# Interface mutations in a minibinder against stage V sporulation protein G

A phenylalanine on a β-strand of stage V sporulation protein G, from Bacillota, is the most distinctive residue of the site considered here. A 78-residue minibinder surrounds it with side chains from helices 1 and 2 and extends over the neighbouring strands and loops. All structures are computational predictions, and every outcome is calculated from their interfaces rather than measured.

Target sequence: MKQAPDPTLTSQRETLPMQVDVKIHSLHASGPVLADASVNLNGCFAIRGVKVVEGSNGPFVSMPSYKGRDGYKDICFPCTKEFHQQFHQAVLDAYQQTLAQIPQRQQEGQSQDAPPAPEMKM

Starting binder: SAREQLLAILKSFFRNAKEIFAEIKELLEEAETEEERREYERQRRELYEHAEAQKPAFAAVSPELAREFLEFLREMAS

Modelled complex:
């Protein structure tokens, strides 16, 4: 049915994802910490000390944490699976975009020196 | 809603900060070396600075929680 009056549309506006703004502050060529980041939620909540970390199952996002008796405790964490996925993906996407901006010595056709007509691939 | 999700993460932050602060105090009392004390004091300072940075978020989202949070910040600073 066309435009059925649908509570889903109203719910959709009320459930729009939180705004997640990621800034990558540094990248590391190797080591357990691959990147340092901060995340701002809705322009007002500033999460500092977020990291991208090399794990046994690939890179993952580490929240700011403090070492207690039984290991590390995160100061905060996403409250729903949806927010967790949004947060995680936003940080990893920012990391990948920042990596893609770095020229690599072994690139054969991906030099940022591309000619002015210039869609050289990276 | 995004406001409700932000409120939930702020409540989580506050709860976890209180737990972490309490544990740091216990670890400081139990510390046997200056190196341990310096590390726990460093963590307490980092926790305080991180928490203080969130004052605008608490004020914007929940004035009631903001009052409790300010009292907690004062406790941490004392």
């Amino acid at each position: 049915m066309k435009q059925a009056p649908d509570p889903t549309l109203t719910s959709q506006r009320e459930t729009l994802p939180m705004q997640v703004d990621v800034k990558i502050h540094s990248l590391h060529a190797s080591g357990p910490v691959l990147a340092d980041a901060s995340v701002n939620l809705n322009g007002c909540f500033a999460i500092r000390g977020v990291k991208v970390v090399e794990g046994s199952n690939g890179p993952f996002v580490s929240m700011p944490s403090y070492k207690g008796r039984d290991g590390y405790k995160d100061i905060c964490f996403p409250c729903t699976k949806e927010f967790h996925q949004q947060f995680h993906q936003a940080v990893l996407d920012a990391y990948q975009q920042t990596l893609a901006q770095i020229p690599q010595r072994q690139q054969e056709g991906q030099s940022q020196d591309a000619p002015p007509a210039p869609e050289m691939k990276m | 809603s995004a406001r409700e999700q932000l409120l939930a993460i702020l409540k989580s932050f506050f709860r976890n900060a209180k737990e972490i602060f309490a544990e740091i105090k216990e670890l400081l009392e139990e510390a046997e070396t200056e190196e341990e004390r310096r590390e726990y004091e460093r963590q307490r300072r980092e926790l305080y600075e991180h928490a203080e940075a969130q004052k605008p978020a608490f004020a914007a989202v929940s004035p009631e929680l903001a009052r409790e949070f300010l009292e907690f910040l004062r406790e941490m600073a004392s």

The phenylalanine is target Phe45, against which binder Leu6, Ile9, Leu10, Phe13, Gln54 and Ala57 initially rest. Further along, binder Ile20 and Leu47 meet target Tyr66, while binder Glu26 and Glu30 form salt bridges with target Arg69. Each mutation is made in the binder, and each mutant is built from and compared with the best design so far.

## The binder's N terminus and the surface near target Tyr66

With p.Glu46Leu, in helix 2, the modelled interface deteriorates. Glutamate and leucine alike only graze target Tyr66, so the added hydrophobic surface finds little to cover. Binder His50 gains a hydrogen bond to the backbone of target Ala46, and the contacts leave the decline unexplained. Glutamate is retained.

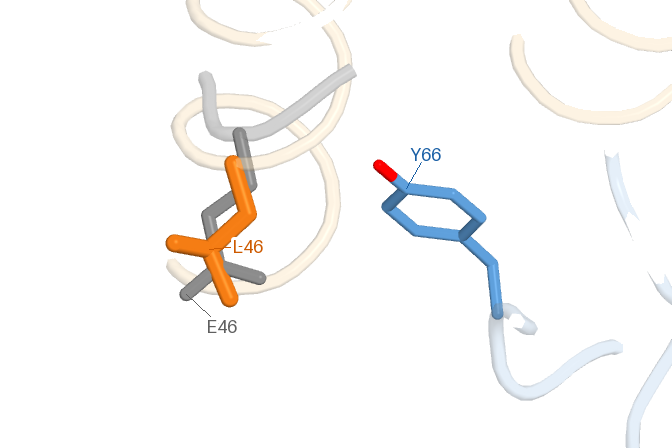
The p.Glu46Leu mutation beside target Tyr66, with the old side chain in gray, the new one in orange and target residues in blue. Throughout, dashed lines are the polar contacts of just the one model drawn; some don't hold up in repeat predictions, and the text doesn't count them.

The mutation p.Ala2Tyr, at the start of helix 1, makes the modelled interface deteriorate sharply. The alanine lies just within reach of target Leu16, Met18 and Asn42, whereas the tyrosine mutant cannot be placed reliably on the target. A bulky ring may not fit here, although there is no dependable structure to confirm this.

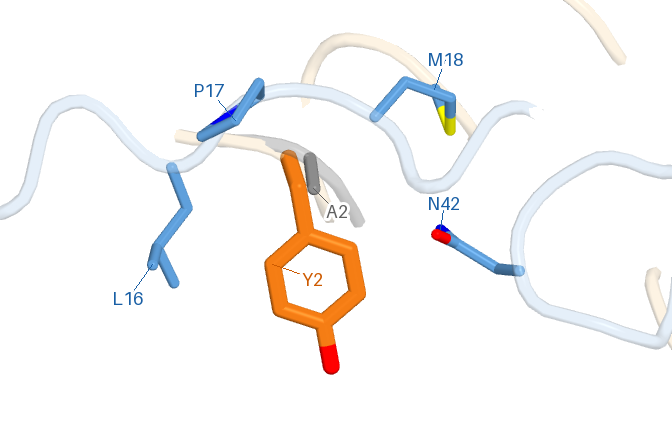
The p.Ala2Tyr mutation with target Leu16, Pro17, Met18 and Asn42.

At the N terminus itself, p.Ser1Lys causes the modelled interface to deteriorate. Serine brushes target Thr15, but the longer, positively charged lysine finds no stable partner. Binder Ile9 picks up a contact with target Cys79. These small shifts do not clearly account for the result, and serine stays.

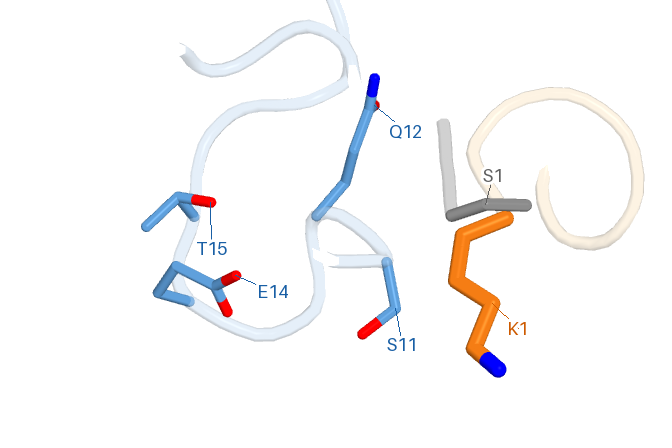
The p.Ser1Lys mutation near target Ser11, Gln12, Glu14 and Thr15.

In the helix 1 mutant p.Gln5Phe, the modelled interface deteriorates severely. Glutamine makes only glancing contact with target Met18 and Phe83, and with phenylalanine the prediction settles on no trustworthy arrangement. Those hydrophobic neighbours might seem to suit an aromatic ring, but its rigid shape may be hard to accommodate.

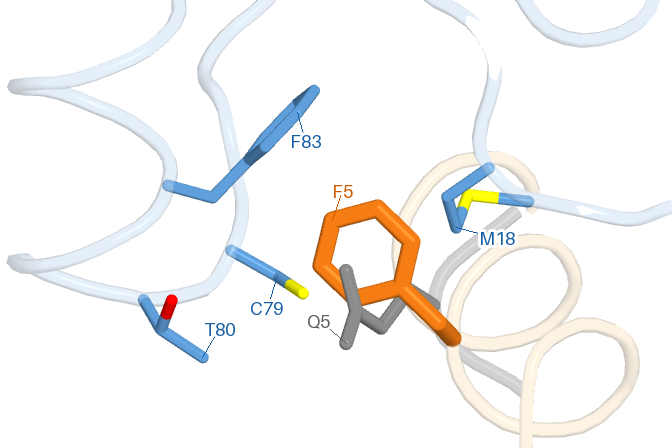
The p.Gln5Phe mutation with target Met18, Cys79, Thr80 and Phe83.

When helix 2 carries p.Glu46Trp, the modelled interface deteriorates. Where glutamate scarcely reaches target Tyr66, the indole lies against target Pro64, Ser65, Tyr66 and Ile75. Packing changes elsewhere too: binder Glu23 and Ile24 meet target Tyr66 as binder Leu47 leaves it, binder Leu6 replaces Ala57 against target Cys44, and binder Phe13 loses target Cys76.

The new contacts may therefore come at the expense of the existing fit. Neither hydrophobic replacement at position 46 helps, and the starting binder remains the best design so far.

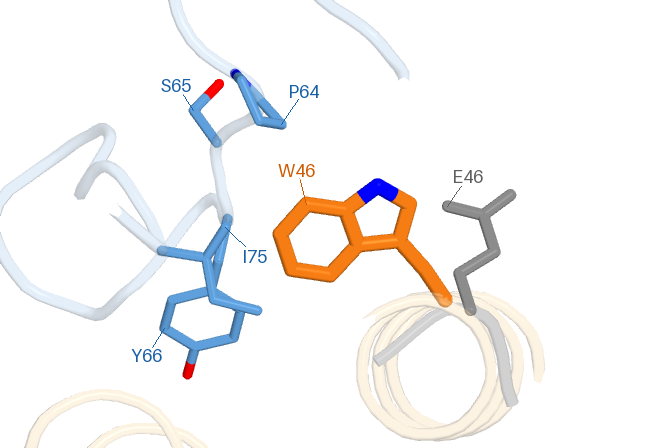
The p.Glu46Trp mutation with target Pro64, Ser65, Tyr66 and Ile75.

## Around target Phe45 and the Ile75–Phe77 segment

With p.Gln54Asn, in helix 2, the modelled interface improves greatly. Glutamine rests on target Phe45 and hydrogen-bonds to the backbone of target Ala46. Asparagine preserves both interactions and also packs against Ala46. A helical turn away, binder His50 gives up target Pro64 but gains contact with target Ile47 and its own hydrogen bond to the Ala46 backbone.

The same amide group on a side chain one methylene shorter plausibly lets helix 2 sit more snugly along the strand. The mutation is carried forward.

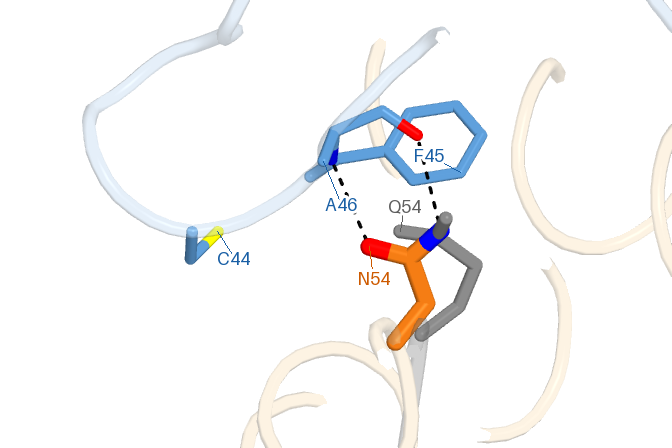
The p.Gln54Asn mutation beside target Cys44, Phe45 and Ala46.

Introducing p.Ile20Met into helix 1 makes the modelled interface deteriorate. Both side chains touch target Tyr66 and Ile75, so the contacts alone offer no explanation. Flexible methionine may present a less well-defined surface than branched isoleucine, which is retained.

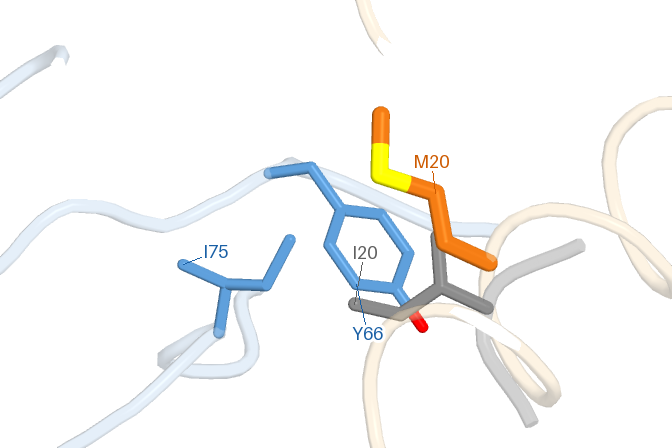
The p.Ile20Met mutation with target Tyr66 and Ile75.

For p.Phe13Ser, also in helix 1, the deterioration of the modelled interface is large. The phenylalanine spans target Phe45, Ile75 and Cys76, linking the strand to the adjacent loop, while the serine mutant has no reliably predicted placement. A small polar side chain presumably leaves this hydrophobic surface uncovered, and phenylalanine stays.

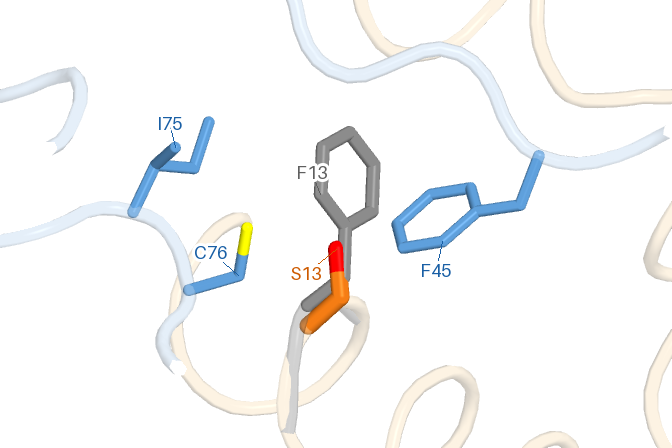
The p.Phe13Ser mutant laid onto the earlier design's pose, with target Phe45, Ile75 and Cys76.

One turn earlier, p.Ile9Val leads the modelled interface to deteriorate. Isoleucine here contacts target Leu41, Phe45, Cys76 and Phe77. Valine keeps only Phe45 from that group and touches target Phe83 instead. It is similarly branched but one carbon smaller, and probably underfills the pocket, so it is not adopted.

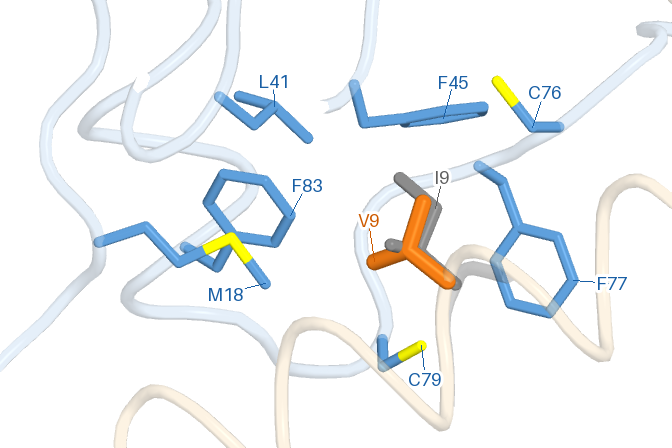
The p.Ile9Val mutation among target residues including Leu41, Phe45, Cys76, Phe77 and Phe83.

In the helix 1 mutant p.Ser12Gln, the modelled interface improves. Serine only skims target Ile75, Cys76 and Phe77. Glutamine lies against Cys76 and Phe77 and hydrogen-bonds to the Phe77 backbone. Its extra length appears to bring a polar group to a stretch of main chain that serine cannot engage. The best design so far now carries p.Ser12Gln+p.Gln54Asn.

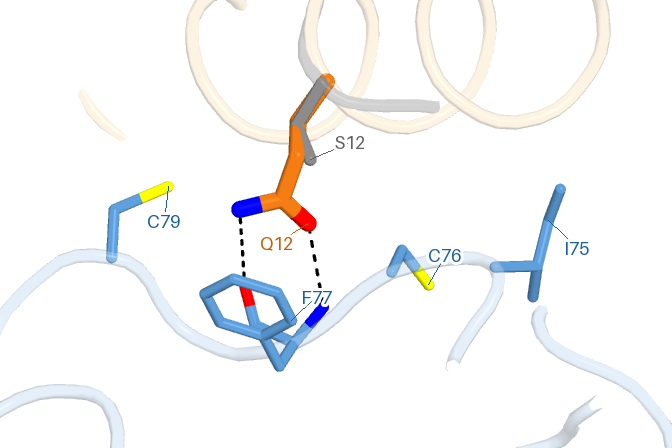
The p.Ser12Gln mutation with target Ile75, Cys76, Phe77 and Cys79.

## Along helix 2

The mutation p.His50Gln leaves the modelled interface essentially unchanged. Histidine hydrogen-bonds to the backbones of target Ala46 and Arg48 and rests against target Ile47 and Arg48. Glutamine keeps only the bond and packing with Arg48, while binder Leu27 gains contact with target Arg69. An amide of similar reach seems an adequate stand-in for the imidazole, but it brings no advantage and histidine is kept.

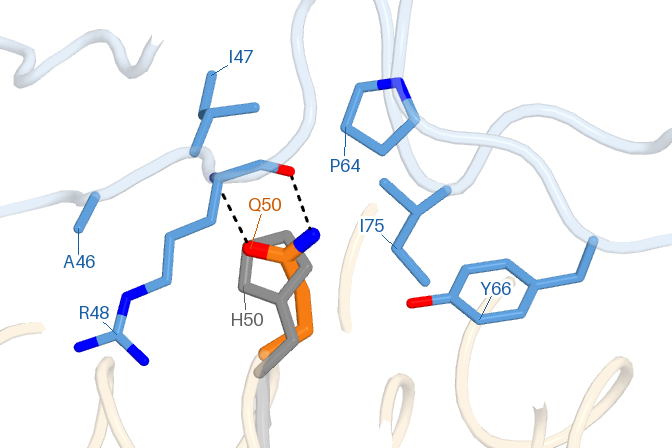
The p.His50Gln mutation with target Ala46, Ile47, Arg48 and their neighbours.

With p.Glu35Arg, the modelled interface holds steady. Neither side chain makes lasting contact with the target, which probably explains why even a charge reversal matters so little. The mutation is not carried forward.

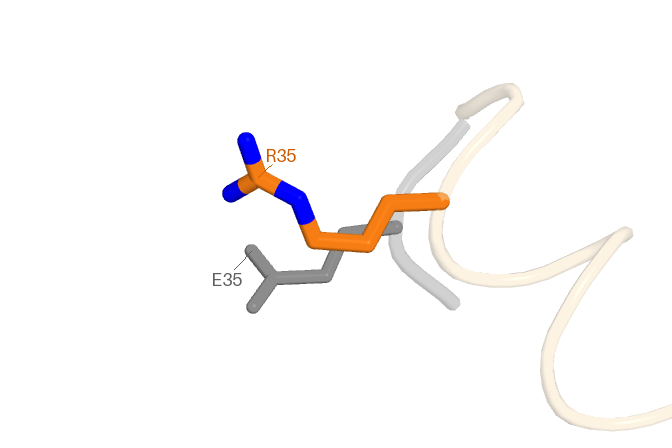
The p.Glu35Arg mutation, with no target residue close enough to be drawn.

## The contact face of helix 1 and the strand at target Arg48

After p.Gln5Leu, the modelled interface is about the same. In the best design so far, binder Gln5 leans on target Phe83, and leucine does likewise. Taken with the earlier phenylalanine mutant, this suggests that shape matters more than polarity here, although the two mutants come from different parent designs. Glutamine stays.

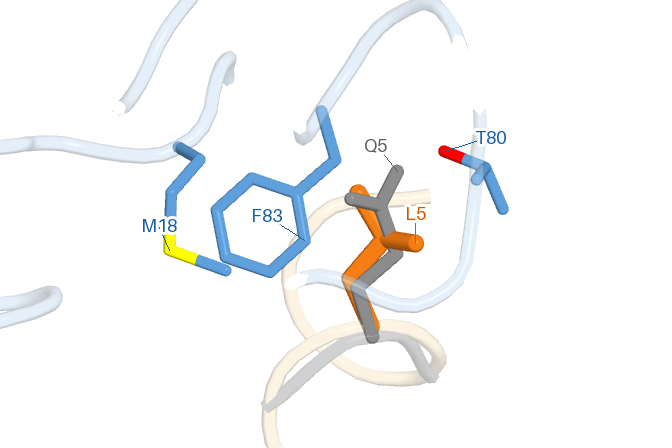
The p.Gln5Leu mutation with target Met18, Thr80 and Phe83.

The mutation p.Ile9Phe makes the modelled interface deteriorate markedly. Isoleucine now sits among target Leu41, Phe45, Cys76, Phe77 and Phe83. Phenylalanine touches all of these and target Ile47 as well, so lost partners are not the explanation. The ring may crowd the pocket or strain the seating of the helix. Since the smaller valine also fares worse, this pocket appears selective for size and shape.

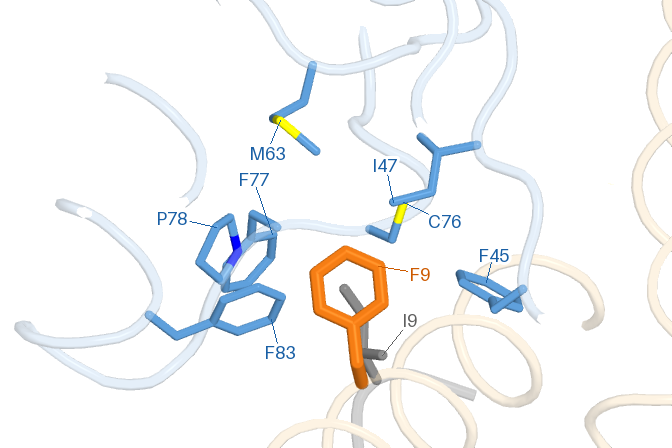
The p.Ile9Phe mutation among target residues including Phe45, Ile47, Cys76, Phe77 and Phe83.

For p.Ile20Phe, the modelled interface shows no appreciable change. Isoleucine contacts target Tyr66, Lys73 and Ile75, whereas phenylalanine retains only Tyr66. Binder Asn16 also loses its hydrogen bond to the backbone of target Asp74, and binder Gln43 its packing against target Lys67. Contact between the aromatic rings may offset these losses, a pairing that methionine cannot offer. Isoleucine is kept.

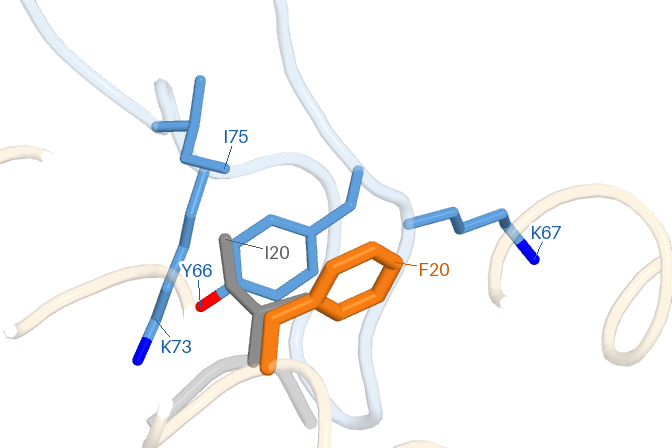
The p.Ile20Phe mutation with target Tyr66, Lys67, Lys73 and Ile75.

In the mutant p.Ala2Ser, the modelled interface neither improves nor deteriorates noticeably. Alanine rests against target Met18. Serine keeps that contact, reaches target Pro17 and hydrogen-bonds to the backbone of target Leu16. A bond at the rim may do little more than replace one with water. The position seems to tolerate a small residue much better than tyrosine, and alanine remains.

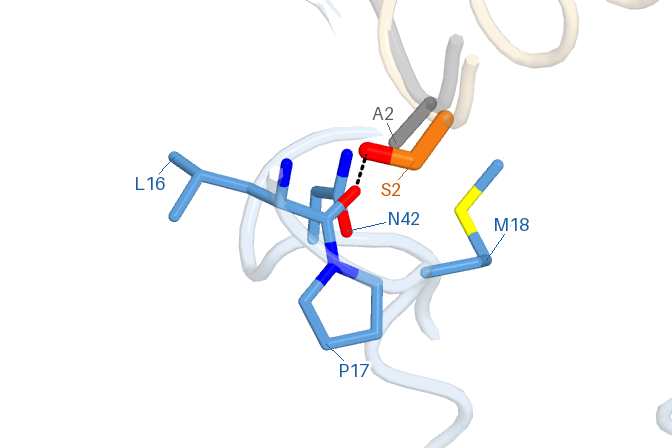
The p.Ala2Ser mutation with target Leu16, Pro17, Met18 and Asn42.

With p.Gln12Glu, the modelled interface deteriorates. Glutamate still touches target Phe77 but loses the hydrogen bond to its backbone and the contact with target Cys76. The two side chains are nearly identical in shape, yet a carboxylate cannot donate a hydrogen bond and is costlier to remove from water. Together with the serine comparison, this suggests that glutamine, which is retained, supplies both reach and a neutral donor.

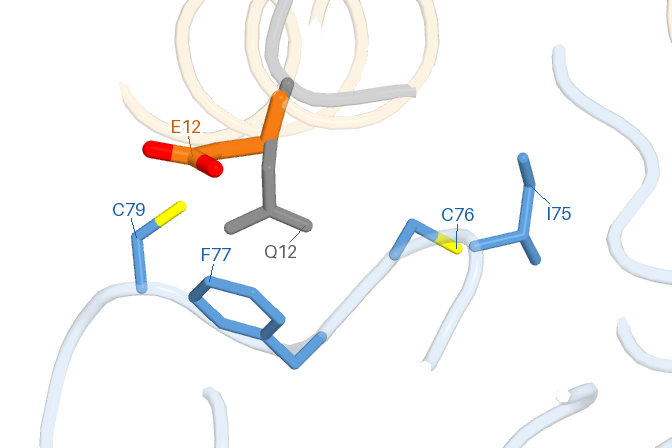
The p.Gln12Glu mutation with target Ile75, Cys76, Phe77 and Cys79.

On helix 2, p.His50Tyr causes the modelled interface to deteriorate steeply. Tyrosine preserves the backbone hydrogen bond and packing at target Arg48, loses target Ala46 and Ile47, and touches target Met122. Glutamine gives up the same partners without penalty, so their loss is unlikely to be the whole cause.

With tyrosine, binder Ile9, Ile20 and Leu27 also lose contact with target Phe83, Lys73 and Gly68, respectively. The larger ring may therefore shift the binder as a whole. Histidine stays.

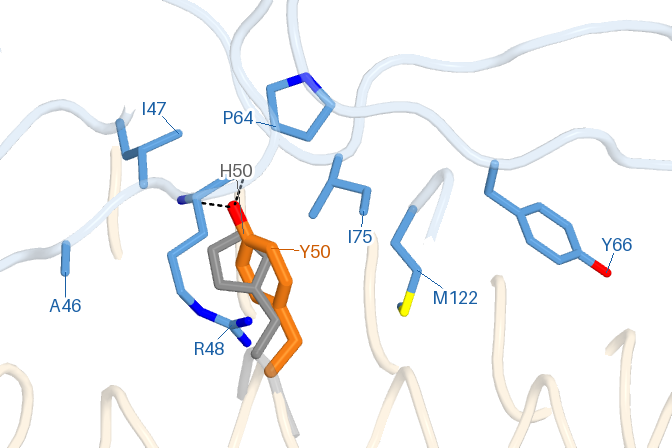
The p.His50Tyr mutation with target residues including Ala46, Ile47, Arg48 and Met122.

## The interface as a whole

The best design overall carries p.Ser12Gln+p.Gln54Asn. Its modelled interface is confidently predicted and greatly improved over that of the starting binder.

Final binder: SAREQLLAILKQFFRNAKEIFAEIKELLEEAETEEERREYERQRRELYEHAEANKPAFAAVSPELAREFLEFLREMAS

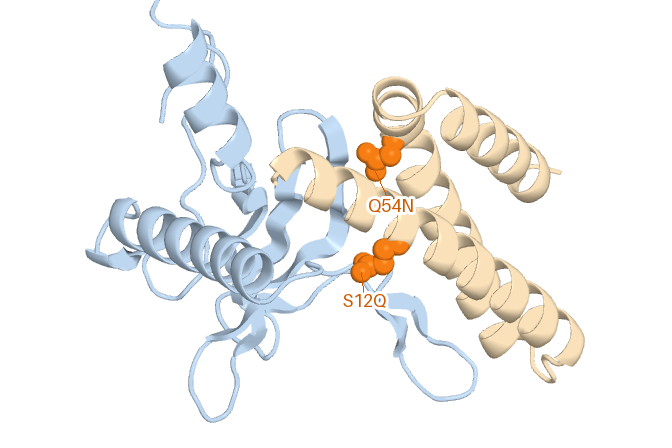
The final complex, with the target in pale blue, the binder in pale orange and the side chains changed by p.Ser12Gln+p.Gln54Asn as orange spheres.

The predictions favor a closely fitted hydrophobic core over target Phe45 and Cys76. Binder position 9 is best served by isoleucine, ahead of both valine and phenylalanine, and position 13 by a large hydrophobic residue such as its phenylalanine. Binder Leu6, Leu10 and Ala57 complete the cover over target Cys44 and Phe45. Against target Tyr66, position 20 accepts isoleucine or phenylalanine more readily than methionine.

Around this core, the predictions favor neutral polar side chains whose length matches the distance to the target backbone: asparagine at position 54 for target Ala46, glutamine at position 12 for target Phe77, and histidine or glutamine at position 50 for target Arg48. Backbone hydrogen bonds from binder Asn16, Glu23 and Gln43 are also present in the final model, as are the salt bridges from binder Glu26 and Glu30 to target Arg69, although no mutant isolates their contribution.

The predictions disfavor large aromatic rings at binder positions 2, 5, 9 and 50, hydrophobic replacements at position 46, serine at position 13, glutamate at position 12 and lysine at position 1. On this target, the modelled interface gains from well-placed amides along the main chain, while extra bulk brings no benefit even when it reaches more of the surface.